Engineer: The target is a winged helix DNA-binding domain-containing protein from Corynebacterium.

Target sequence: MENESRPIMDMKQALIGLNPLFHSPNRLAIVSCLASVDTATYQVLKEYLGLSYPSLSKNISTLEEAEIVSVSKNFIGKKPETNLAITRKGRRSFEEYLACLDQIVTGFRAYDDK

Starting minibinder: SELRRIAKKVLELGEEKIDEGKLEEILRMDPEDAMDELVEALEEDLSEDEIEFAMSNRREFERIFAEELEEFKRERGQ

A model of the two together, with the target as the first chain:
């Protein structure tokens, strides 16, 4: 019943499912921020995360290519503004990553307690 | 184009503001790495709007920057 079926995700499956895209501190932090809001600007993320624009840009490009983040461009008056949001796929992927990570972190104690 | 103007500005400021020895190290990097290193070093000398525009159009900016970088090196006799 409760055995391996609920955390169905034995250690082998957790290691396989641990998406390396999120295994970057910067990308993990970016996705975490975007998962908590509707949208964010480059400037707000840069300021909050303490990243340089090149570093932020490189990680956003990687996430956009993987369809985890969407990028839209708007104007406030004549000033261009880039808005970032996590996608539906991105949210599901991030939640799956967190589940894999949780099994990796907690699995040995559960195993050893048997 | 606006991205090309920014690329030229980055290189010009790099030559003006960055120590010659450090600049030579940067110029030996791959174009993408050189771009990132220069923009990071010049963040206080470039307008935030210019940096955001270039970085939010990263793929096109990389291509343009690489072209401008090659011309820049040629003009320096590199």
């Amino acid at each position: 019943m409760e055995n391996e079926s609920r955390p169905i995700m034995d250690m082998k499956q957790a290691l396989i499912g641990l998406n390396p895209l999120f295994h970057s501190p910067n990308r993990l932090a970016i996705v975490s921020c975007l998962a908590s809001v509707d949208t964010a600007t480059y400037q707000v993320l840069k300021e909050y995360l303490g990243l340089s624009y090149p570093s932020l840009s490189k990680n956003i490009s990687t996430l956009e290519e993987a369809e985890i983040v969407s990028v839209s461009k708007n104007f406030i008056g004549k000033k261009p503004e880039t808005n970032l949001a996590i996608t539906r796929k991105g949210r599901r992927s991030f939640e799956e990553y967190l589940a894999c990570l949780d099994q990796i972190v907690t699995g040995f104690r559960a195993y050893d307690d048997k | 184009s606006e991205l090309r103007r920014i690329a030229k500005k980055v290189l010009e400021l790099g030559e003006e503001k960055i120590d010659e020895g450090k600049l030579e190290e940067i110029l030996r990097m791959d174009p993408e790495d050189a771009m990132d290193e220069l923009v990071e070093a010049l963040e206080e000398d470039l307008s935030e709007d210019e940096i955001e525009f270039a970085m939010s159009n990263r793929r096109e900016f990389e291509r343009i920057f690489a072209e401008e970088l090659e011309e820049f090196k040629r003009e320096r006799g590199q």

Analyst: All structures here, and all verdicts on whether binding rises, falls or holds, are computed rather than measured.

Engineer: The first trial makes Glu52→Thr and Met55→Thr in the binder's fourth helix. Glu52 lies against the target's Tyr42 and Tyr53, and Met55 against its Tyr53, Pro54 and Ser57.

Analyst: The pair is expected to hurt badly, with no reliable binding pose. Short, polar threonines may cover those rings poorly, though either substitution could be responsible.

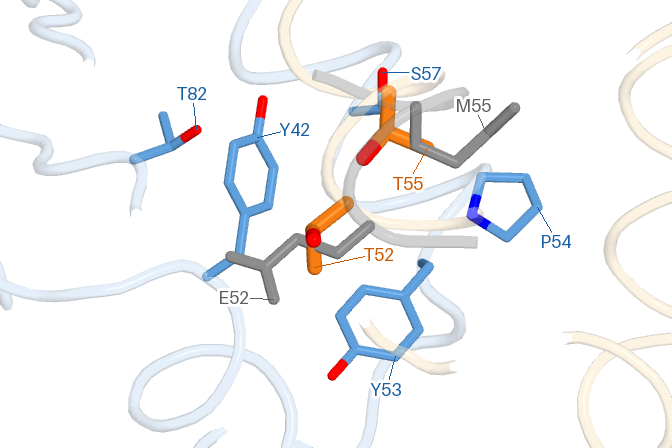
Glu52→Thr and Met55→Thr near target Tyr42, Tyr53 and Pro54, with old side chains gray, new ones orange and target residues blue. Throughout, dashed lines are the polar contacts of just the one model drawn; a bond that most other predictions lack is treated as absent in the text.

Engineer: What about Met55→Gln with Asn57→Ala? The binder's Asn57, in a loop, hydrogen-bonds to target Lys73.

Analyst: That is expected to hurt. Gln55 keeps methionine's contacts and adds a hydrogen bond to target Ser57, while Ala57 only grazes Lys73. The cost could be the lost bond to Lys73 or a polar amide beside nonpolar rings.

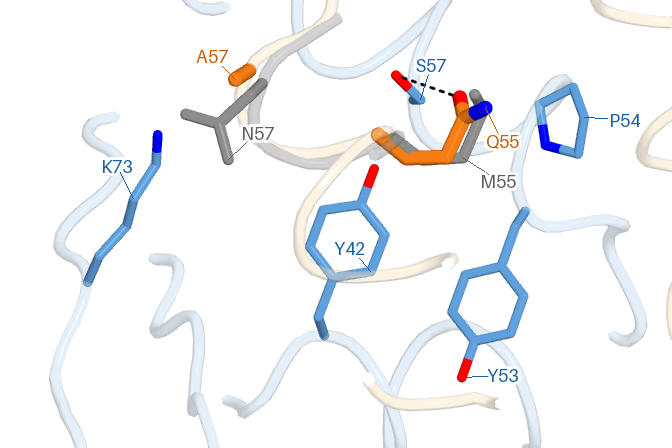
Met55→Gln and Asn57→Ala near target Tyr53, Ser57 and Lys73.

Engineer: And Val39→Ile with Gly77→Ser? Val39, in the third helix, touches target Pro54, while loop residue Gly77 has no steady partner.

Analyst: No real change is expected, so the starting design remains the parent. Ile39 still meets Pro54 and Ser77 stays free. The extra methyl group seems tolerated.

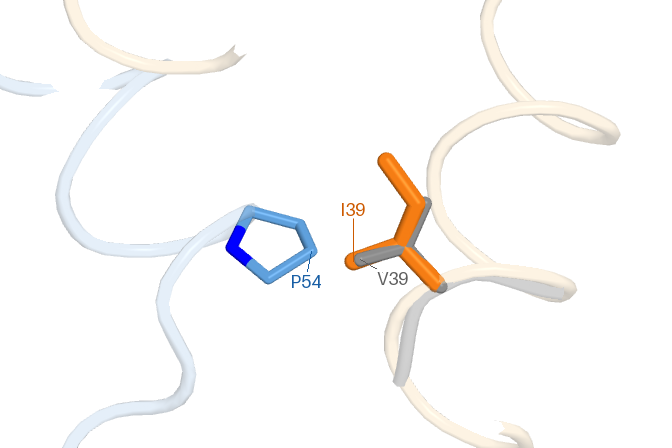
Val39→Ile beside target Pro54.

Engineer: Next come Ile51→Val and Arg59→Lys. Ile51 rests on target Tyr53, and Arg59, in the fifth helix, makes no lasting target contact.

Analyst: These are expected to help, and both enter the parent. Val51 still touches Tyr53, Lys59 finds no steady partner, and binder Glu43 loses a hydrogen bond to Tyr53's backbone. The contacts don't explain the gain.

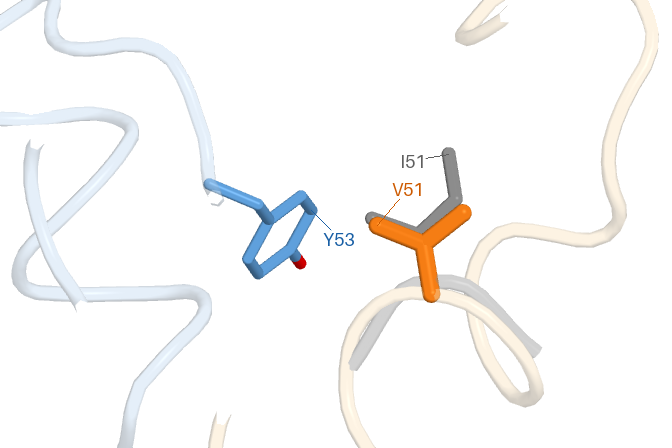
Ile51→Val beside target Tyr53.

Engineer: How about Glu52→Trp with Arg58→Asn? Besides Glu52's tyrosine contacts, this involves binder Arg58, which hydrogen-bonds to the target's Pro54 backbone and Ser57 and lies along its Lys58.

Analyst: They are expected to hurt severely, leaving the binder's placement uncertain. Tryptophan may crowd the tyrosines, and asparagine probably lacks arginine's reach.

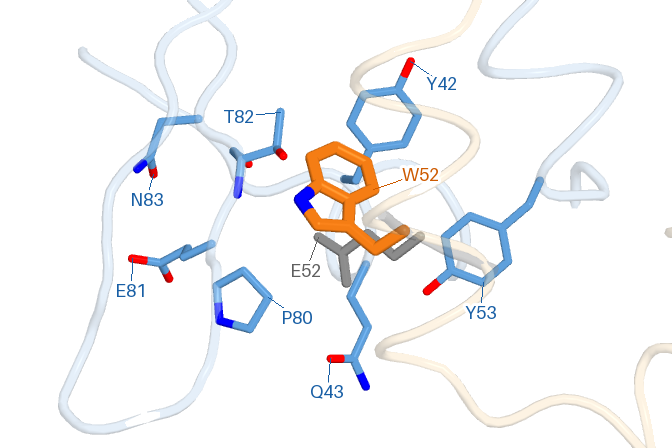
Glu52→Trp laid onto the parent's pose, near target Tyr42, Tyr53 and Thr82.

Engineer: Take Glu40→Trp and Glu48→Tyr. Glu40 touches target Ser52, while Glu48 hydrogen-bonds to target Tyr53 and sits near the like-charged Glu47.

Analyst: This too is expected to hurt greatly, and no dependable pose emerges. Any relief from charge repulsion may be outweighed by the added bulk or by disturbing the bond to Tyr53.

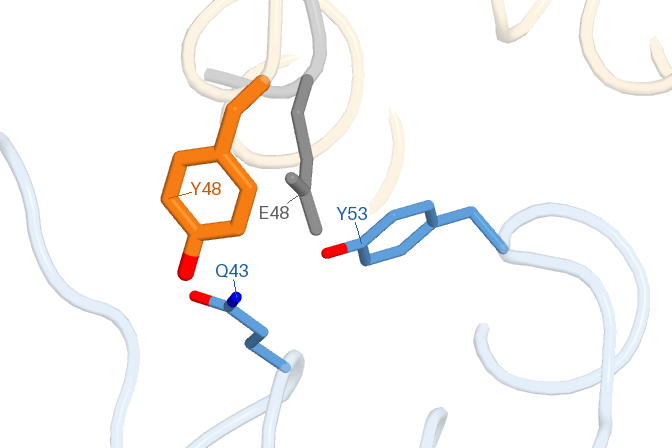
Glu48→Tyr laid onto the parent's pose, near target Gln43 and Tyr53.

Engineer: What does Arg58→Asp do alone, at the position bonded to target Pro54 and Ser57?

Analyst: By itself it is expected to hurt badly, with no trustworthy complex. An acid might seem suited to the target's nearby Lys58, but aspartate is short and cannot donate a hydrogen bond to a backbone carbonyl. Arginine's length and donor groups probably matter more.

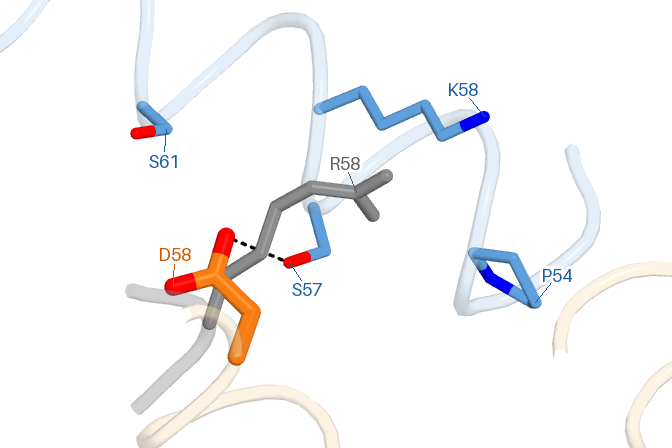
Arg58→Asp near target Pro54, Ser57 and Lys58.

Engineer: And Ala34→Val, at a third-helix position with no steady target contact?

Analyst: Binding is expected to stay about level, and the parent stands. Val34 also stays clear of the target. Elsewhere, binder Lys59 meets target Glu65 and binder Glu52 leaves target Tyr42, with no evident net effect.

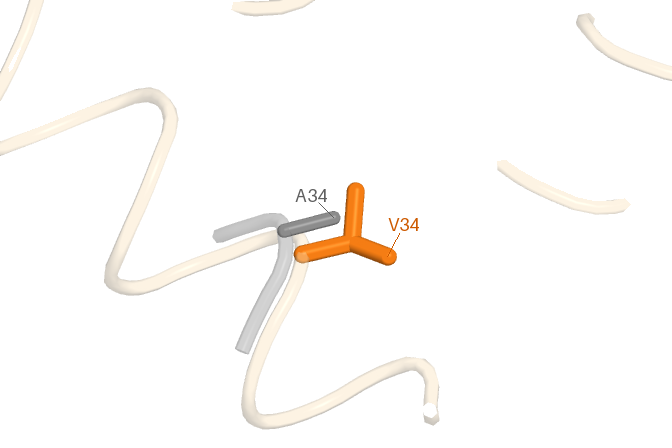
Ala34→Val, with no target residue close enough to draw.

Engineer: Now Glu40→Tyr with Glu43→Asn. Glu40 touches target Ser52, and in this parent Glu43 forms a salt bridge with target Lys46.

Analyst: Together they are expected to hurt. Tyr40 keeps the Ser52 contact, but the shorter, neutral Asn43 has no steady partner. The missing salt bridge is a plausible cause, though tyrosine may contribute.

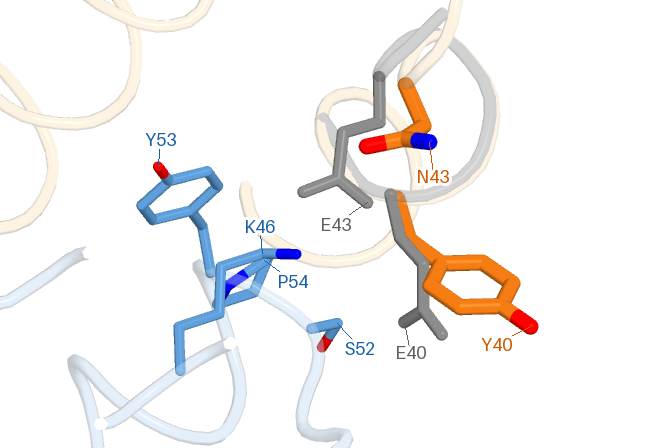
Glu40→Tyr and Glu43→Asn near target Lys46 and Ser52.

Engineer: Suppose Glu40→Gln, next to target Ser52, accompanies Arg58→Leu, next to target Pro54 and Ser57.

Analyst: That is expected to hurt a great deal, and the pose becomes unreliable. Leucine's side chain cannot make arginine's hydrogen bonds, which makes it a likelier cause than the mild change to glutamine.

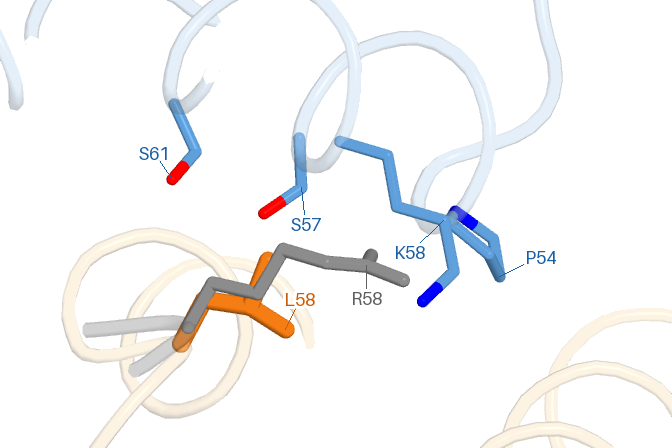
Arg58→Leu near target Pro54, Ser57 and Lys58.

Engineer: What of Met55→Thr with Arg58→Ser? Both original residues contact target Pro54 and Ser57.

Analyst: The combination is expected to hurt heavily, yielding no credible pose. Shortening both side chains probably leaves that stretch of target helix poorly covered.

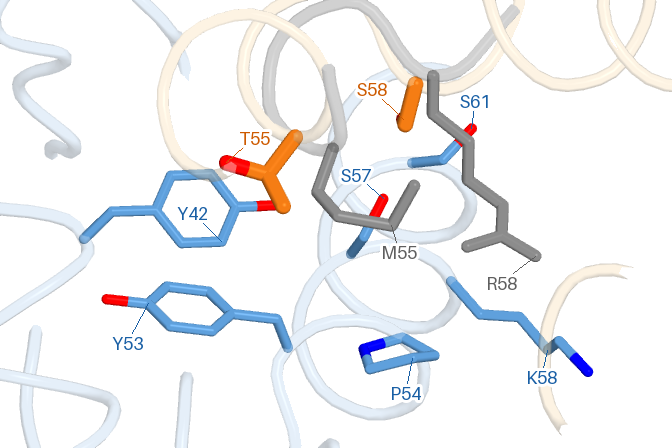
Met55→Thr and Arg58→Ser near target Tyr53, Pro54 and Ser57.

Engineer: Then Glu40→Pro and Glu43→Ser, at the contacts with target Ser52 and Lys46?

Analyst: They are expected to hurt sharply, and the binder cannot be placed with confidence. Proline lacks the backbone amide hydrogen that a helix uses and may distort the third helix, while serine cannot form a salt bridge.

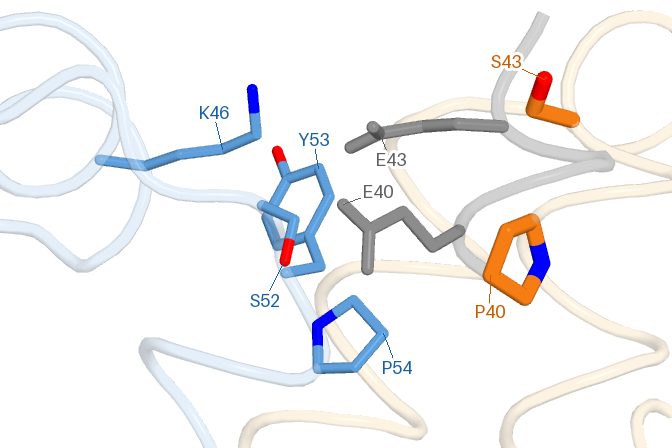
Glu40→Pro and Glu43→Ser near target Lys46 and Ser52.

Engineer: Consider Glu43→Asp with Met55→Glu. Glu43 pairs with target Lys46, and Met55 covers target Tyr53 and Pro54.

Analyst: These are expected to hurt badly, with no convincing arrangement of the chains. Burying a charge against those rings is probably costly, and aspartate may fall short of Lys46.

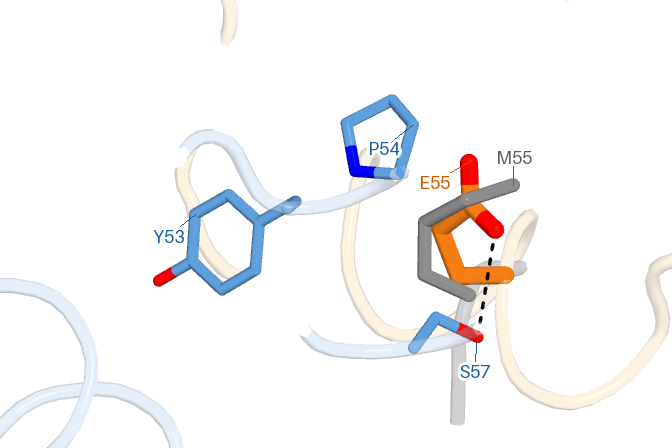
Met55→Glu near target Tyr53, Pro54 and Ser57.

Engineer: How do Glu40→Asp, beside target Ser52, and Met55→Gly, over target Tyr53 and Pro54, fare?

Analyst: They are expected to hurt. Asp40 touches Pro54 instead, and Gly55 only brushes the target's Tyr42, Tyr53 and Ser57. Binder Asp36 gains a salt bridge to target Lys58, but binder Glu48 loses its hydrogen bond to Tyr53. The interface may be shifting around the gap methionine leaves.

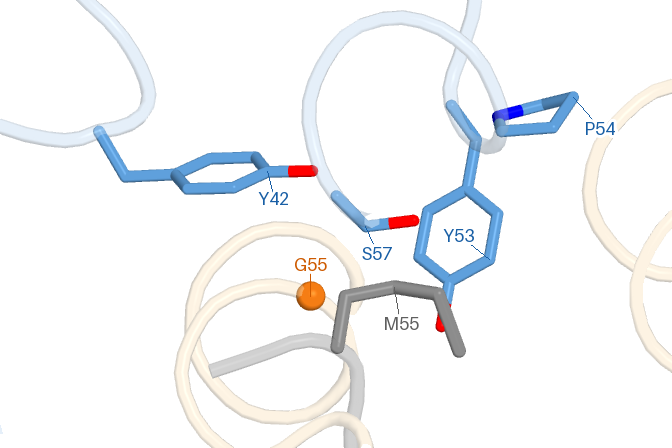
Met55→Gly near target Tyr42, Tyr53 and Ser57.

Engineer: And Asp36→Val with Val39→Tyr? Both third-helix residues rest against target Pro54.

Analyst: The pair is expected to hurt severely, leaving the pose in doubt. Isoleucine was tolerated at 39, but a tyrosine ring may be too large. Losing the aspartate could also matter.

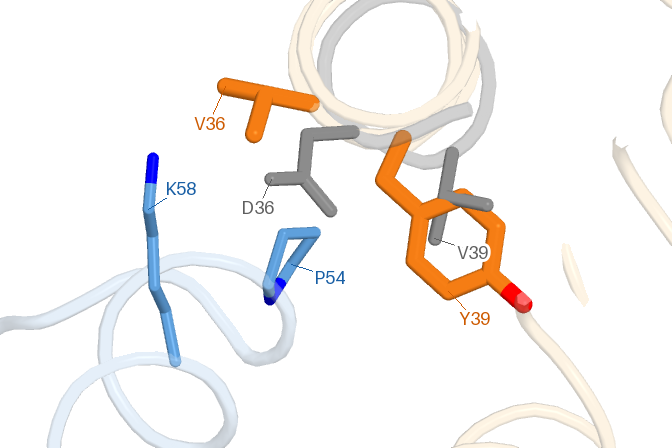
Asp36→Val and Val39→Tyr laid onto the parent's pose, near target Pro54 and Lys58.

Engineer: What about Glu43→Leu, at the bridge to target Lys46, with Arg58→Lys, at the bonds to target Pro54 and Ser57?

Analyst: This is expected to hurt greatly, with no reliable pose. Lysine keeps the charge but lacks the guanidinium group that can bond to several partners at once. Leucine also forfeits the salt bridge, so neither can be singled out.

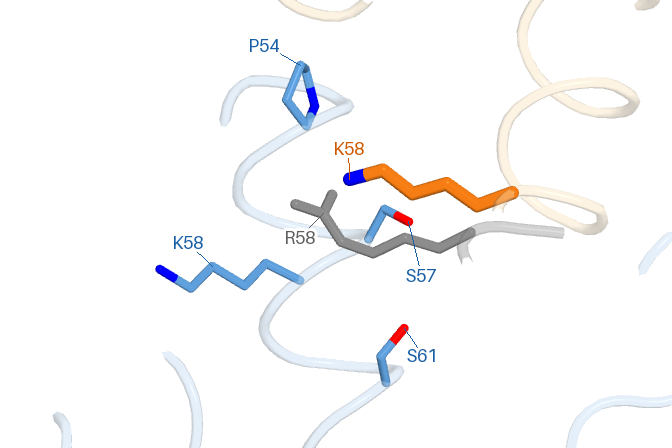
Arg58→Lys near target Pro54, Ser57 and Lys58.

Engineer: Take Glu52→Ile alone, where glutamate lies against target Tyr42 and Tyr53.

Analyst: It is expected to help, and it joins the parent. Ile52 sits against Tyr53, binder Glu43 regains its bond to that residue's backbone, and binder Glu48 is no longer close to target Glu47. A medium-sized hydrocarbon probably suits this aromatic surface better than a charge. Threonine may have been too polar and tryptophan too large, though neither was tried alone.

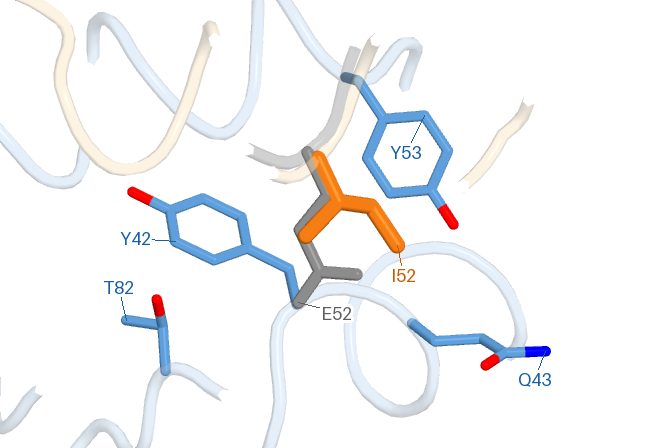
Glu52→Ile near target Tyr42 and Tyr53.

Engineer: And Met55→Leu with Asn57→Arg? Met55 contacts target Tyr53, Pro54 and Ser57, and Asn57 hydrogen-bonds to target Lys73.

Analyst: Both are carried forward, as the pair is expected to help. Leu55 keeps methionine's contacts, including a backbone hydrogen bond to Ser57, and Arg57 lies against Lys73 without asparagine's bond. Binder Lys59 reaches target Glu65, while binder Glu43 loses its bond to Tyr53. Leucine may offer the same nonpolar cover with less flexibility, but the credit cannot be divided.

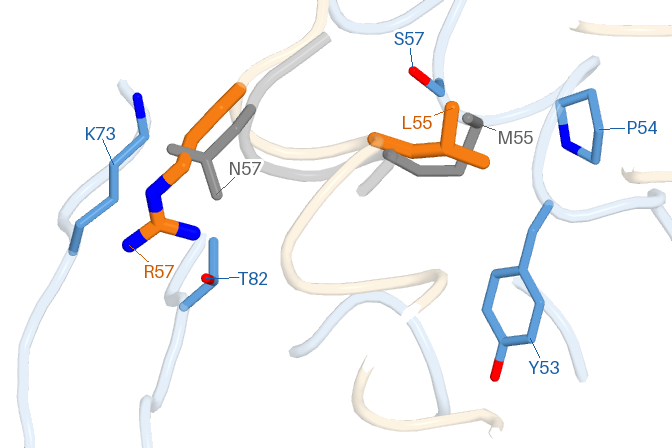
Met55→Leu and Asn57→Arg near target Tyr53, Pro54 and Lys73.

Engineer: Which design comes out best overall?

Analyst: The one combining Ile51→Val, Glu52→Ile, Met55→Leu, Asn57→Arg and Arg59→Lys. It is predicted to bind far better than the start, with a confidently modelled interface.

Final sequence: SELRRIAKKVLELGEEKIDEGKLEEILRMDPEDAMDELVEALEEDLSEDEVIFALSRRKEFERIFAEELEEFKRERGQ

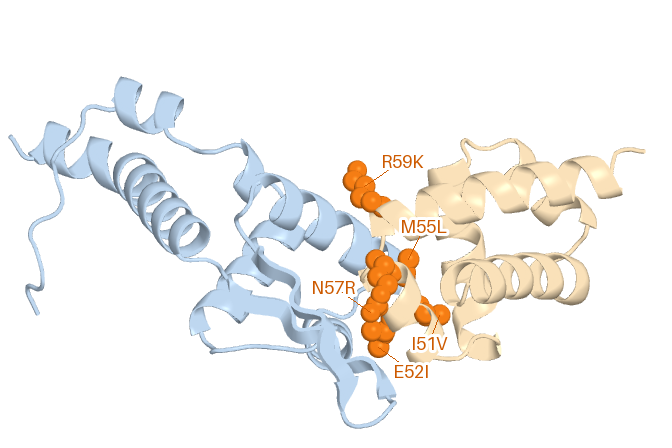
The final complex, with the target pale blue, the binder pale orange and side chains that differ from the start as orange spheres.

Engineer: What does this target want from a binder?

Analyst: The predictions favor medium-sized nonpolar side chains over the target's Tyr42, Tyr53 and Pro54, supplied by binder Val51, Ile52 and Leu55, with valine or isoleucine at 39. They also favor arginine at binder position 58, bonding to target Pro54 and Ser57. Every variant replacing it fares far worse, although only aspartate was tried alone.

Around that core, the best model pairs binder Glu43 with target Lys46, Asp49 with Lys79 and Lys59 with Glu65, and keeps binder Glu48 bonded to target Tyr53. Binder Phe53 meets target Pro80, and binder Ser56 and Arg57 meet Lys73.

With less certainty, since these substitutions came in pairs, the predictions argue against polar residues or glycine at binder position 55, large rings at 39, 40, 48 or 52, proline in the third helix, and replacing Glu43.